Engineer: How does a nanobody grip a surface where long, positively charged side chains lie among hydrophobic ones? That is the problem posed by bacterial ribosomal protein bL17.

Target: MARRNIRGKTGVRFKAGWTKAKNKSMLRNVVSELIVYGRVKVTHATAKQLVSLADRLVTYAKRGDLHSRRLAARYVRPIIADKKTGQTALQKLFDEVAPRYVDRNGGYTRILKLDNREGDNAPICLVELV

Starting nanobody: QVQLVESGGGLVQAGGSLRLSCAASGFTFSRNMMHWYRQAPGKEREWVAAISSSGSRTHYADSVKGRFTISRDNAKNTVYLQMNSLKPEDTAVYYCNVREWSGNRYLGDYWGQGTQVTVSA

Modelled complex:
């Protein structure tokens, strides 16, 4: 029997002291900020996970159907993107973000490495929608 | 107030070179990543290059990698774009850009007026 069947379900490896649930909660927060503001500062490790999630969400929003909206809602927080109109982050994803990429297939983000902070030397990145 | 002033654009033959400059004021230049964008007629503005605050990290769009070099001089509050092996498809208005941040919170962009680069066949 192939070793692939044993490794199965997630493929995601958590850092020490970090739970699967806490990782998902963090990703929901940062992808929602990415949708609302177009840019976030995160660690390089988070940036790699964020790129994959953001690509999937934009793909759902380009399809635009109810099933795709329900799938996206599993990750996108119910936060307000525009206080003047009451637009939510999910509405912004479907109505503003996805239309910008009608002619693009994948690769909806870029990662820009910032200088490492002295002190903690953490590898920090800017992730932004293209 | 933030000011970004681009210069160095012009008309050049394909295969030629230009060096763009962007003079910055009104913010702490040495603490900010700087970007170049360009916009060809009838097209959306596209990202070209970025340089970290110290200058130690540079990033390029695939269409310009190997031909363009971004650099900065923090003592002069100036960012540069050296453009070599220019092609007609590089014809565009080139813009200098900085993101405004409060901590990790994005607040918006500042843009210069742009400088025209025209590459003839």
């Amino acid at each position: 029997m192939a070793r692939r069947n044993i490794r199965g379900k997630t493929g995601v490896r958590f850092k020490a002291g970090w739970t699967k649930a806490k990782n998902k909660s963090m990703l929901r927060n940062v992808v929602s900020e990415l949708i609302v503001y177009g840019r976030v500062k995160v660690t390089h490790a988070t940036a790699k996970q964020l790129v994959s999630l953001a690509d999937r969400l934009v793909t759902y929003a380009k399809r635009g159907d109810l099933h795709s909206r329900r799938l996206a809602a599993r990750y996108v927080r119910p936060i307000i993107a525009d206080k003047k109109t009451g637009q939510t982050a999910l509405q912004k994803l479907f109505d503003e973000v996805a239309p910008r990429y009608v002619d693009r297939n994948g690769g909806y983000t870029r990662i820009l490495k910032l200088d490492n902070r002295e002190g903690d030397n953490a590898p920090i990145c800017l992730v932004e929608l293209v | 107030q933030v000011q970004l002033v681009e210069s160095g654009g012009g008309l050049v033959q394909a295969g030629g070179s230009l060096r763009l400059s962007c003079a910055a004021s009104g913010f702490t230049f040495s603490r900010n990543m700087m970007h170049w964008y360009r916009q060809a007629p009838g097209k959306e503005r596209e990202w070209v290059a970025a340089i970290s605050s110290s200058g130690s990290r540079t990033h390029y769009a695939d269409s310009v990698k190997g031909r363009f070099t971004i650099s900065r001089d923090n003592a002069k509050n100036t960012v540069y774009l050296q453009m070599n092996s220019l092609k007609p498809e590089d014809t565009a208005v080139y813009y200098c850009n900085v993101r405004e941040w409060s901590g990790n919170r994005y607040l918006g962009d500042y843009w210069g007026q742009g400088t025209q680069v025209t590459v003839s066949a």

Analyst: The site is mostly strand, with R39, K41, R110 and K113 among L112, I124 and L126, and acidic D115 and E128 nearby. All structures and binding outcomes here are computed, not measured. Numbering is sequential along each chain, not an antibody scheme.

Engineer: With the starting nanobody as the reference, what does R57L in CDR2 do?

Analyst: Predicted binding is about the same. Leucine still lies against target K113 and L114. It removes a positive charge near K113 but forfeits hydrogen bonds to N116 and the L114 backbone, effects that may cancel. The reference stays.

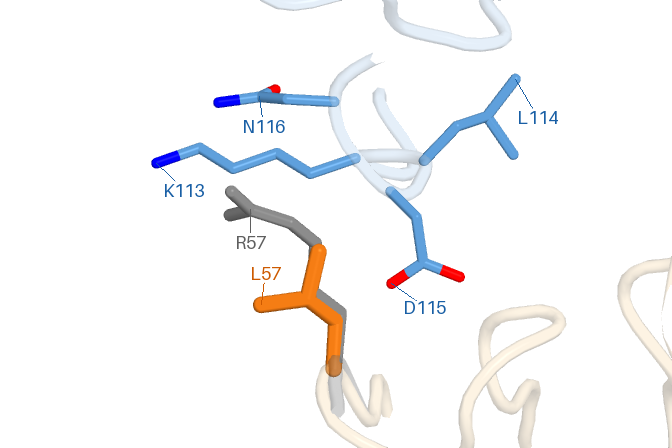
R57L beside target K113, L114, D115 and N116, with the old side chain gray, the new one orange and target residues blue. These views use one predicted model apiece and draw its polar contacts as dashes; the text follows the consensus of the predictions, so the two can differ.

Engineer: And Y106R with D109I, in CDR3?

Analyst: This mutant is predicted to bind far worse. Binder Y106 rested against target Y37 and R39, and D109 formed a salt bridge with R39. The mutant cannot be placed reliably. Adding positive charge while removing negative charge near R39 may hurt, but neither substitution is isolated.

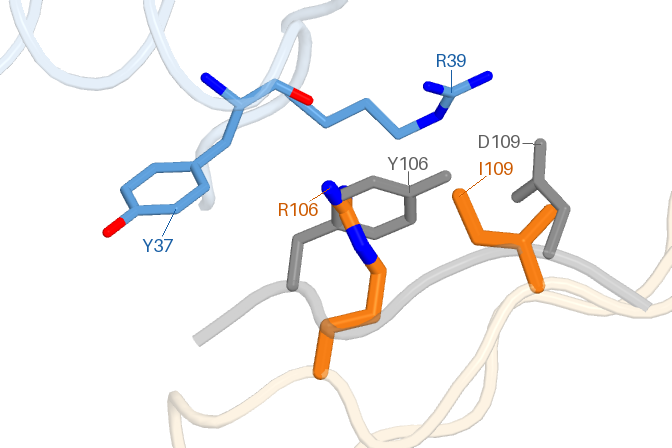
Y106R and D109I laid onto the reference pose, near target Y37 and R39.

Engineer: What about D109T alone?

Analyst: Predicted binding is much weaker, again with no dependable pose. Threonine cannot form the salt bridge to target R39, though that loss may not be the whole explanation.

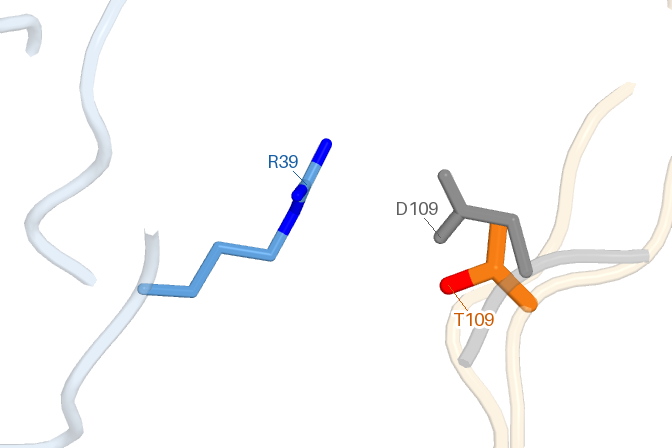
D109T laid onto the reference pose, near target R39.

Engineer: Suppose R57L comes with N104F in CDR3.

Analyst: The pair is predicted to bind better and becomes the reference. L57 touches target K113. N104 lay against K41, whereas phenylalanine also reaches hydrophobic I124, and the binder's G103 backbone gains a hydrogen bond to K41. Since R57L alone changed little, the ring probably supplies the gain.

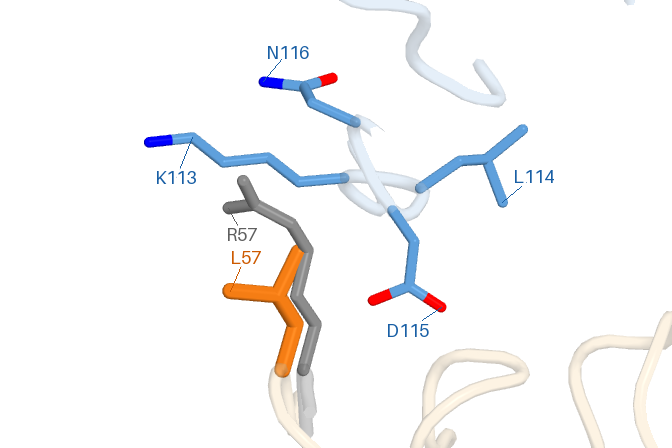
R57L with target K113, L114, D115 and N116.

Engineer: How does S56N in CDR2 fare?

Analyst: Predicted binding hardly changes. Serine hydrogen-bonded to target D115, which asparagine only grazes. Binder S52, S53 and S54 also hold D115, perhaps making S56 dispensable. Serine stays.

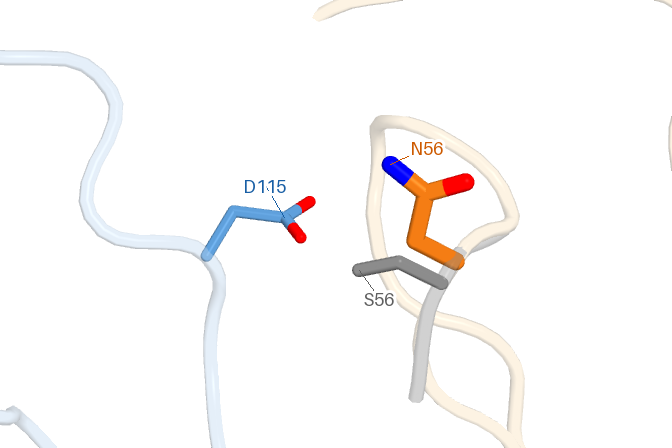
S56N beside target D115.

Engineer: And W101M in CDR3?

Analyst: It is predicted to bind far worse. Tryptophan spread across target R39, V40, K41 and L126, and with methionine the binder's placement becomes uncertain. A flexible hydrophobic chain apparently cannot replace the broad ring.

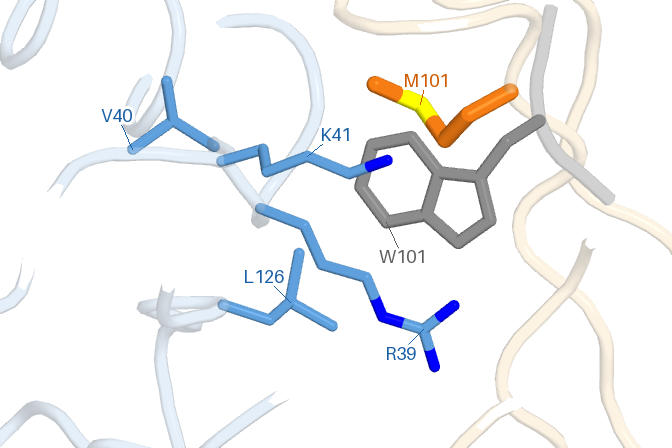
W101M with target R39, V40, K41 and L126.

Engineer: What about W101E?

Analyst: Predicted binding is much weaker here too. Glutamate forms a salt bridge with target R39, but the ring's contacts vanish, along with those of binder G103 to K41 and F104 to K41 and I124. Tryptophan seems to seat this whole stretch of loop.

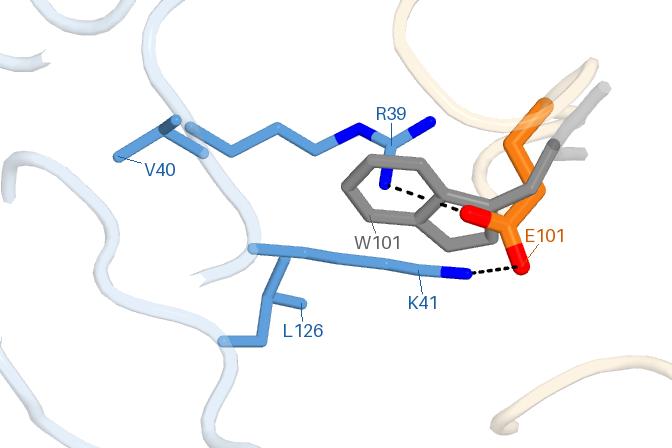
W101E with target R39, V40, K41 and L126.

Engineer: What happens with R99T, also in CDR3?

Analyst: Predicted binding is stronger, making this the reference. Arginine paired with target E128 but brought positive charge close to R39 and R110. Threonine instead hydrogen-bonds to R39, as the binder's H35 and framework Y37 now do, while binder Y106 lets go of it. A small, neutral side chain likely relieves repulsion and makes room for R39.

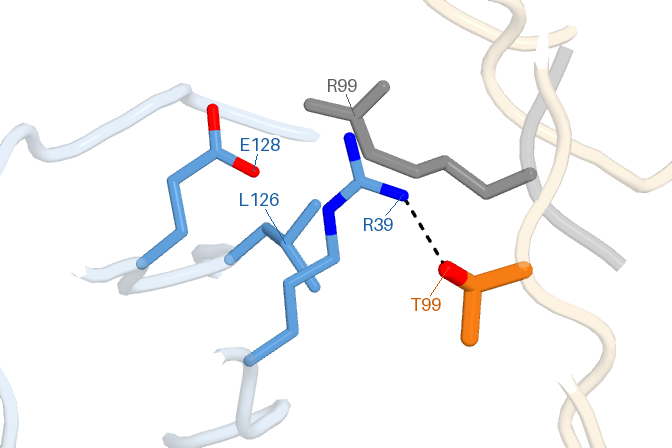
R99T with target R39, L126 and E128.

Engineer: And F104D?

Analyst: That mutant is predicted to bind worse. Phenylalanine covered target K41, V42 and I124, while aspartate forms a salt bridge with R117 instead. Binder Y37 gains a hydrogen bond to E128, and binder H35 loses its bond to R39. The new polar contacts seem not to repay the lost hydrophobic ones.

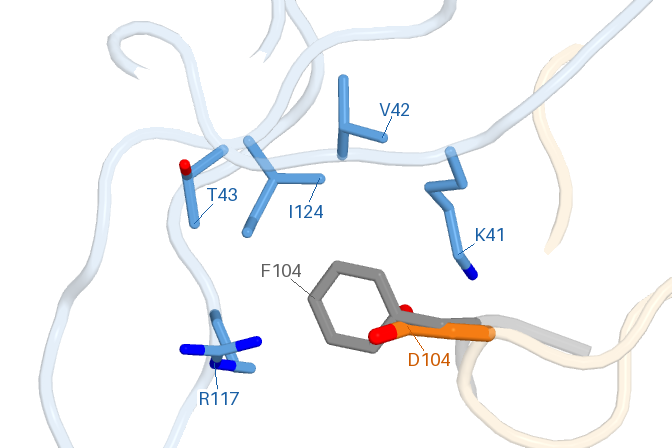
F104D with target K41, V42, T43, R117 and I124.

Engineer: How about T99R together with F104S?

Analyst: Predicted binding is far weaker. Arginine regains target E128 but again approaches R39 and R110, and binder H35 and N97 lose their hold on R39. Serine merely brushes K41, leaving V42 and I124 uncovered. Both substitutions plausibly contribute, though this mutant cannot separate them.

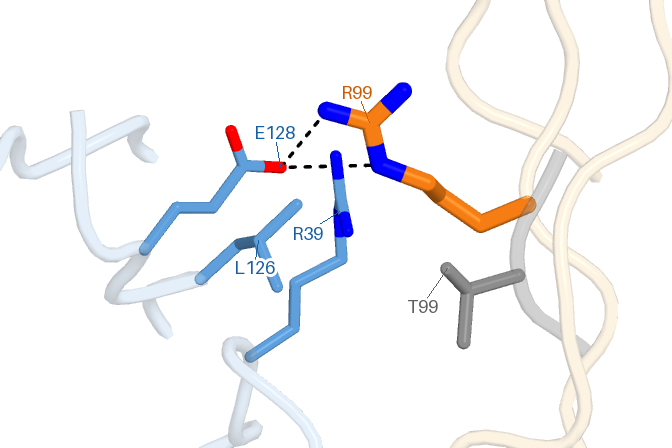
T99R with target R39, L126 and E128.

Engineer: What does N32E in CDR1 do?

Analyst: It is predicted to bind better and is carried into the reference. Neither asparagine nor glutamate touches the target steadily, although neighboring M33 gains contact with target L126. Negative charge may suit this basic surface from a distance, but the contacts do not settle the cause.

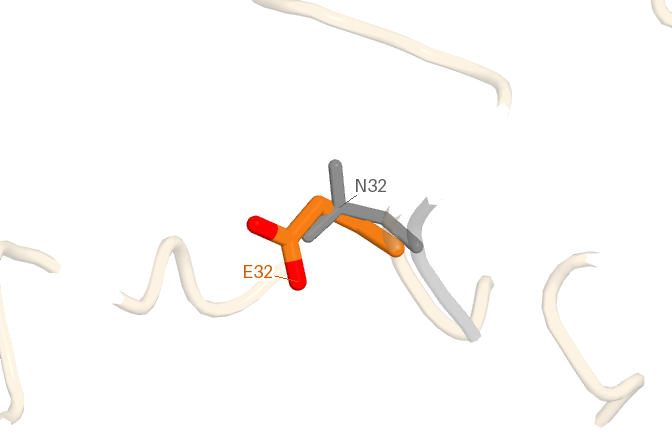
N32E, with no target residue close enough to be drawn.

Engineer: And L57N?

Analyst: Predicted binding is essentially unchanged. Leucine lay against target K113 and L114. Asparagine keeps K113 and hydrogen-bonds to the L114 backbone, while binder S52 meets L114. The position appears tolerant, and leucine stays.

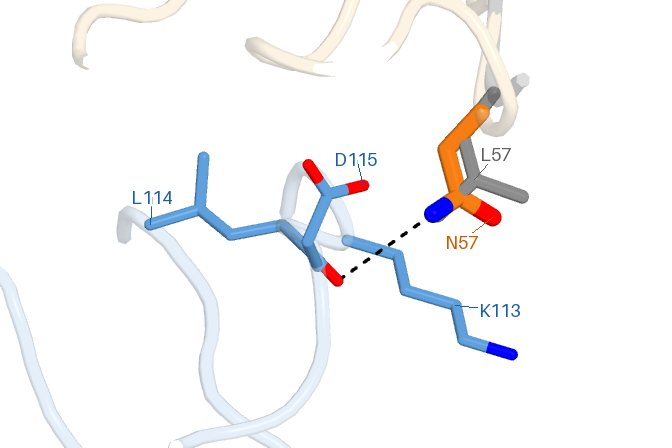
L57N with target K113, L114 and D115.

Engineer: What about T99R with D109G?

Analyst: The combination is predicted to bind worse. Glycine gives up the salt bridge to target R39, and arginine restores the E128 pairing along with the like-charge crowding. Binder Y106 takes up R39 as H35 releases it, and M33 leaves target L126. The pair alone cannot show which substitution is responsible.

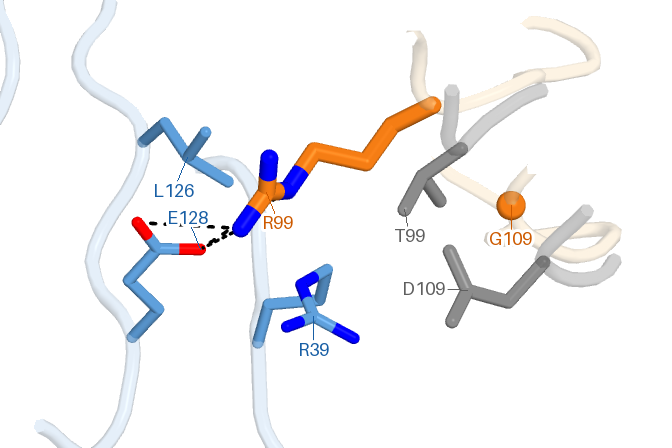
The T99R and D109G mutant, with target R39, L126 and E128.

Engineer: And H35Q in CDR1?

Analyst: It is predicted to bind about as well. Histidine touched and hydrogen-bonded to target R39. Glutamine bonds to E128 instead, while binder T99 settles against R39, apparently an even trade. Histidine stays.

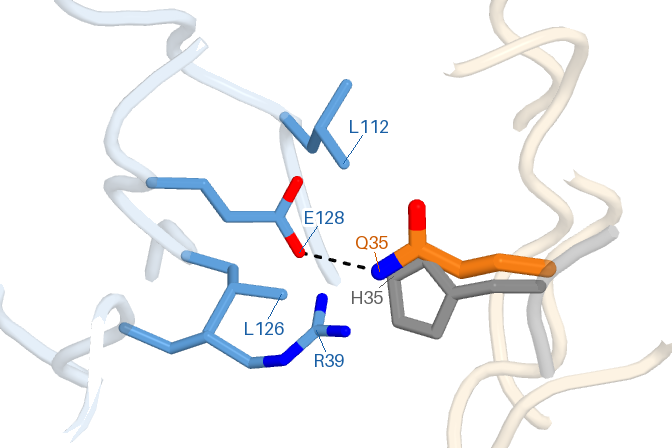
H35Q with target R39, L112, L126 and E128.

Engineer: What does T99R do by itself?

Analyst: Predicted binding is weaker. Despite the salt bridge to target E128, arginine crowds R39 and R110, while binder H35 loses R39 and M33 loses L126. The decline resembles that with D109G included, so glycine added no clear cost there. The steep fall with D109T may therefore involve its branched shape as well as lost charge.

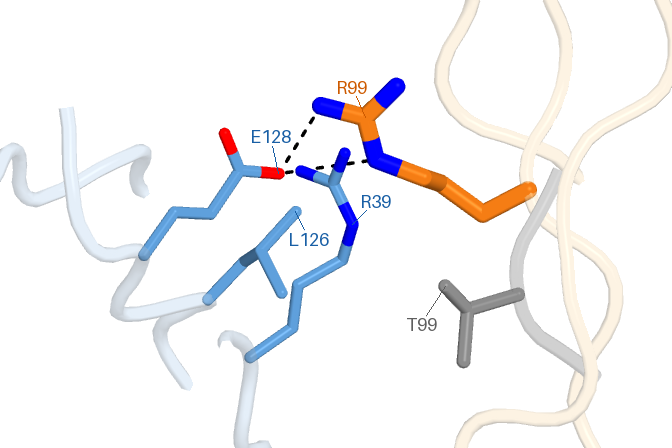
T99R with target R39, L126 and E128.

Engineer: And M33I in CDR1?

Analyst: Predicted binding stays level. Isoleucine keeps methionine's contacts with target L114 and L126 but loses L112, while binder F104 picks up T43. Either hydrophobic side chain seems to serve, and methionine stays.

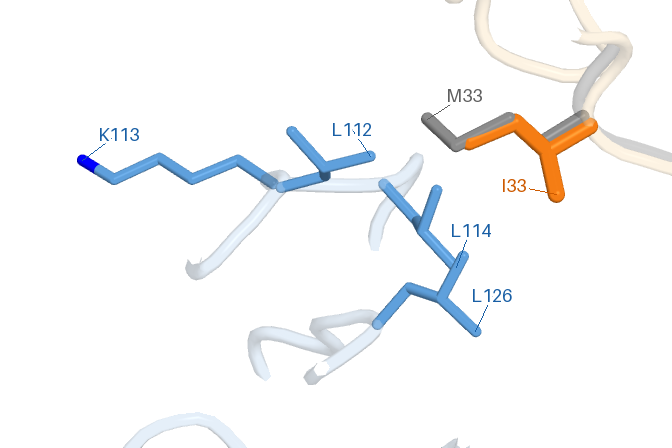
M33I with target L112, K113, L114 and L126.

Engineer: Which design comes out best overall?

Analyst: The one carrying N32E, R57L, R99T and N104F. It is predicted to bind far better than the start, with a confidently modelled interface.

Final nanobody: QVQLVESGGGLVQAGGSLRLSCAASGFTFSREMMHWYRQAPGKEREWVAAISSSGSLTHYADSVKGRFTISRDNAKNTVYLQMNSLKPEDTAVYYCNVTEWSGFRYLGDYWGQGTQVTVSA

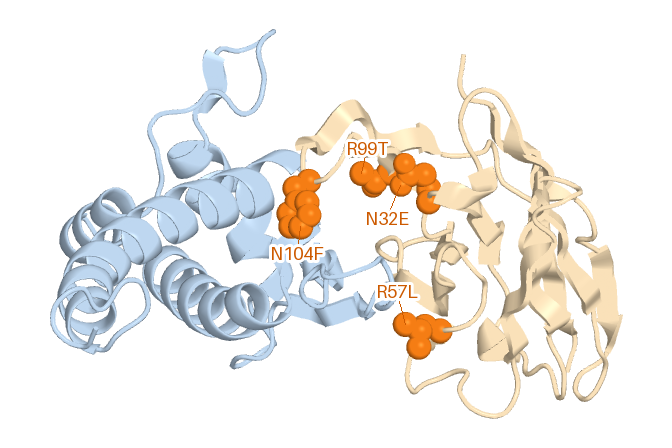
The final complex, with the target pale blue, the binder pale orange and side chains that differ from the start as orange spheres.

Engineer: So what does this target want from a binder?

Analyst: The predictions favor aromatic rings in CDR3: W101 across target R39, V40, K41 and L126, and F104 over K41, V42 and I124. Around target R39 they favor small, neutral T99 and acidic D109, with hydrogen bonds from binder H35, Y37 and N97. Glutamate at binder position 32 helps without a steady contact.

Elsewhere, the CDR2 serines hold target D115, while binder M33, W47 and H59 cover the strand around L112. Positions 33, 35, 56 and 57 tolerate the substitutions tried, whereas W47, H59 and the other serines are untested.

The predictions argue against arginine at 99, threonine at 109, methionine at 101, and trading either ring for an acid, even when a new salt bridge forms.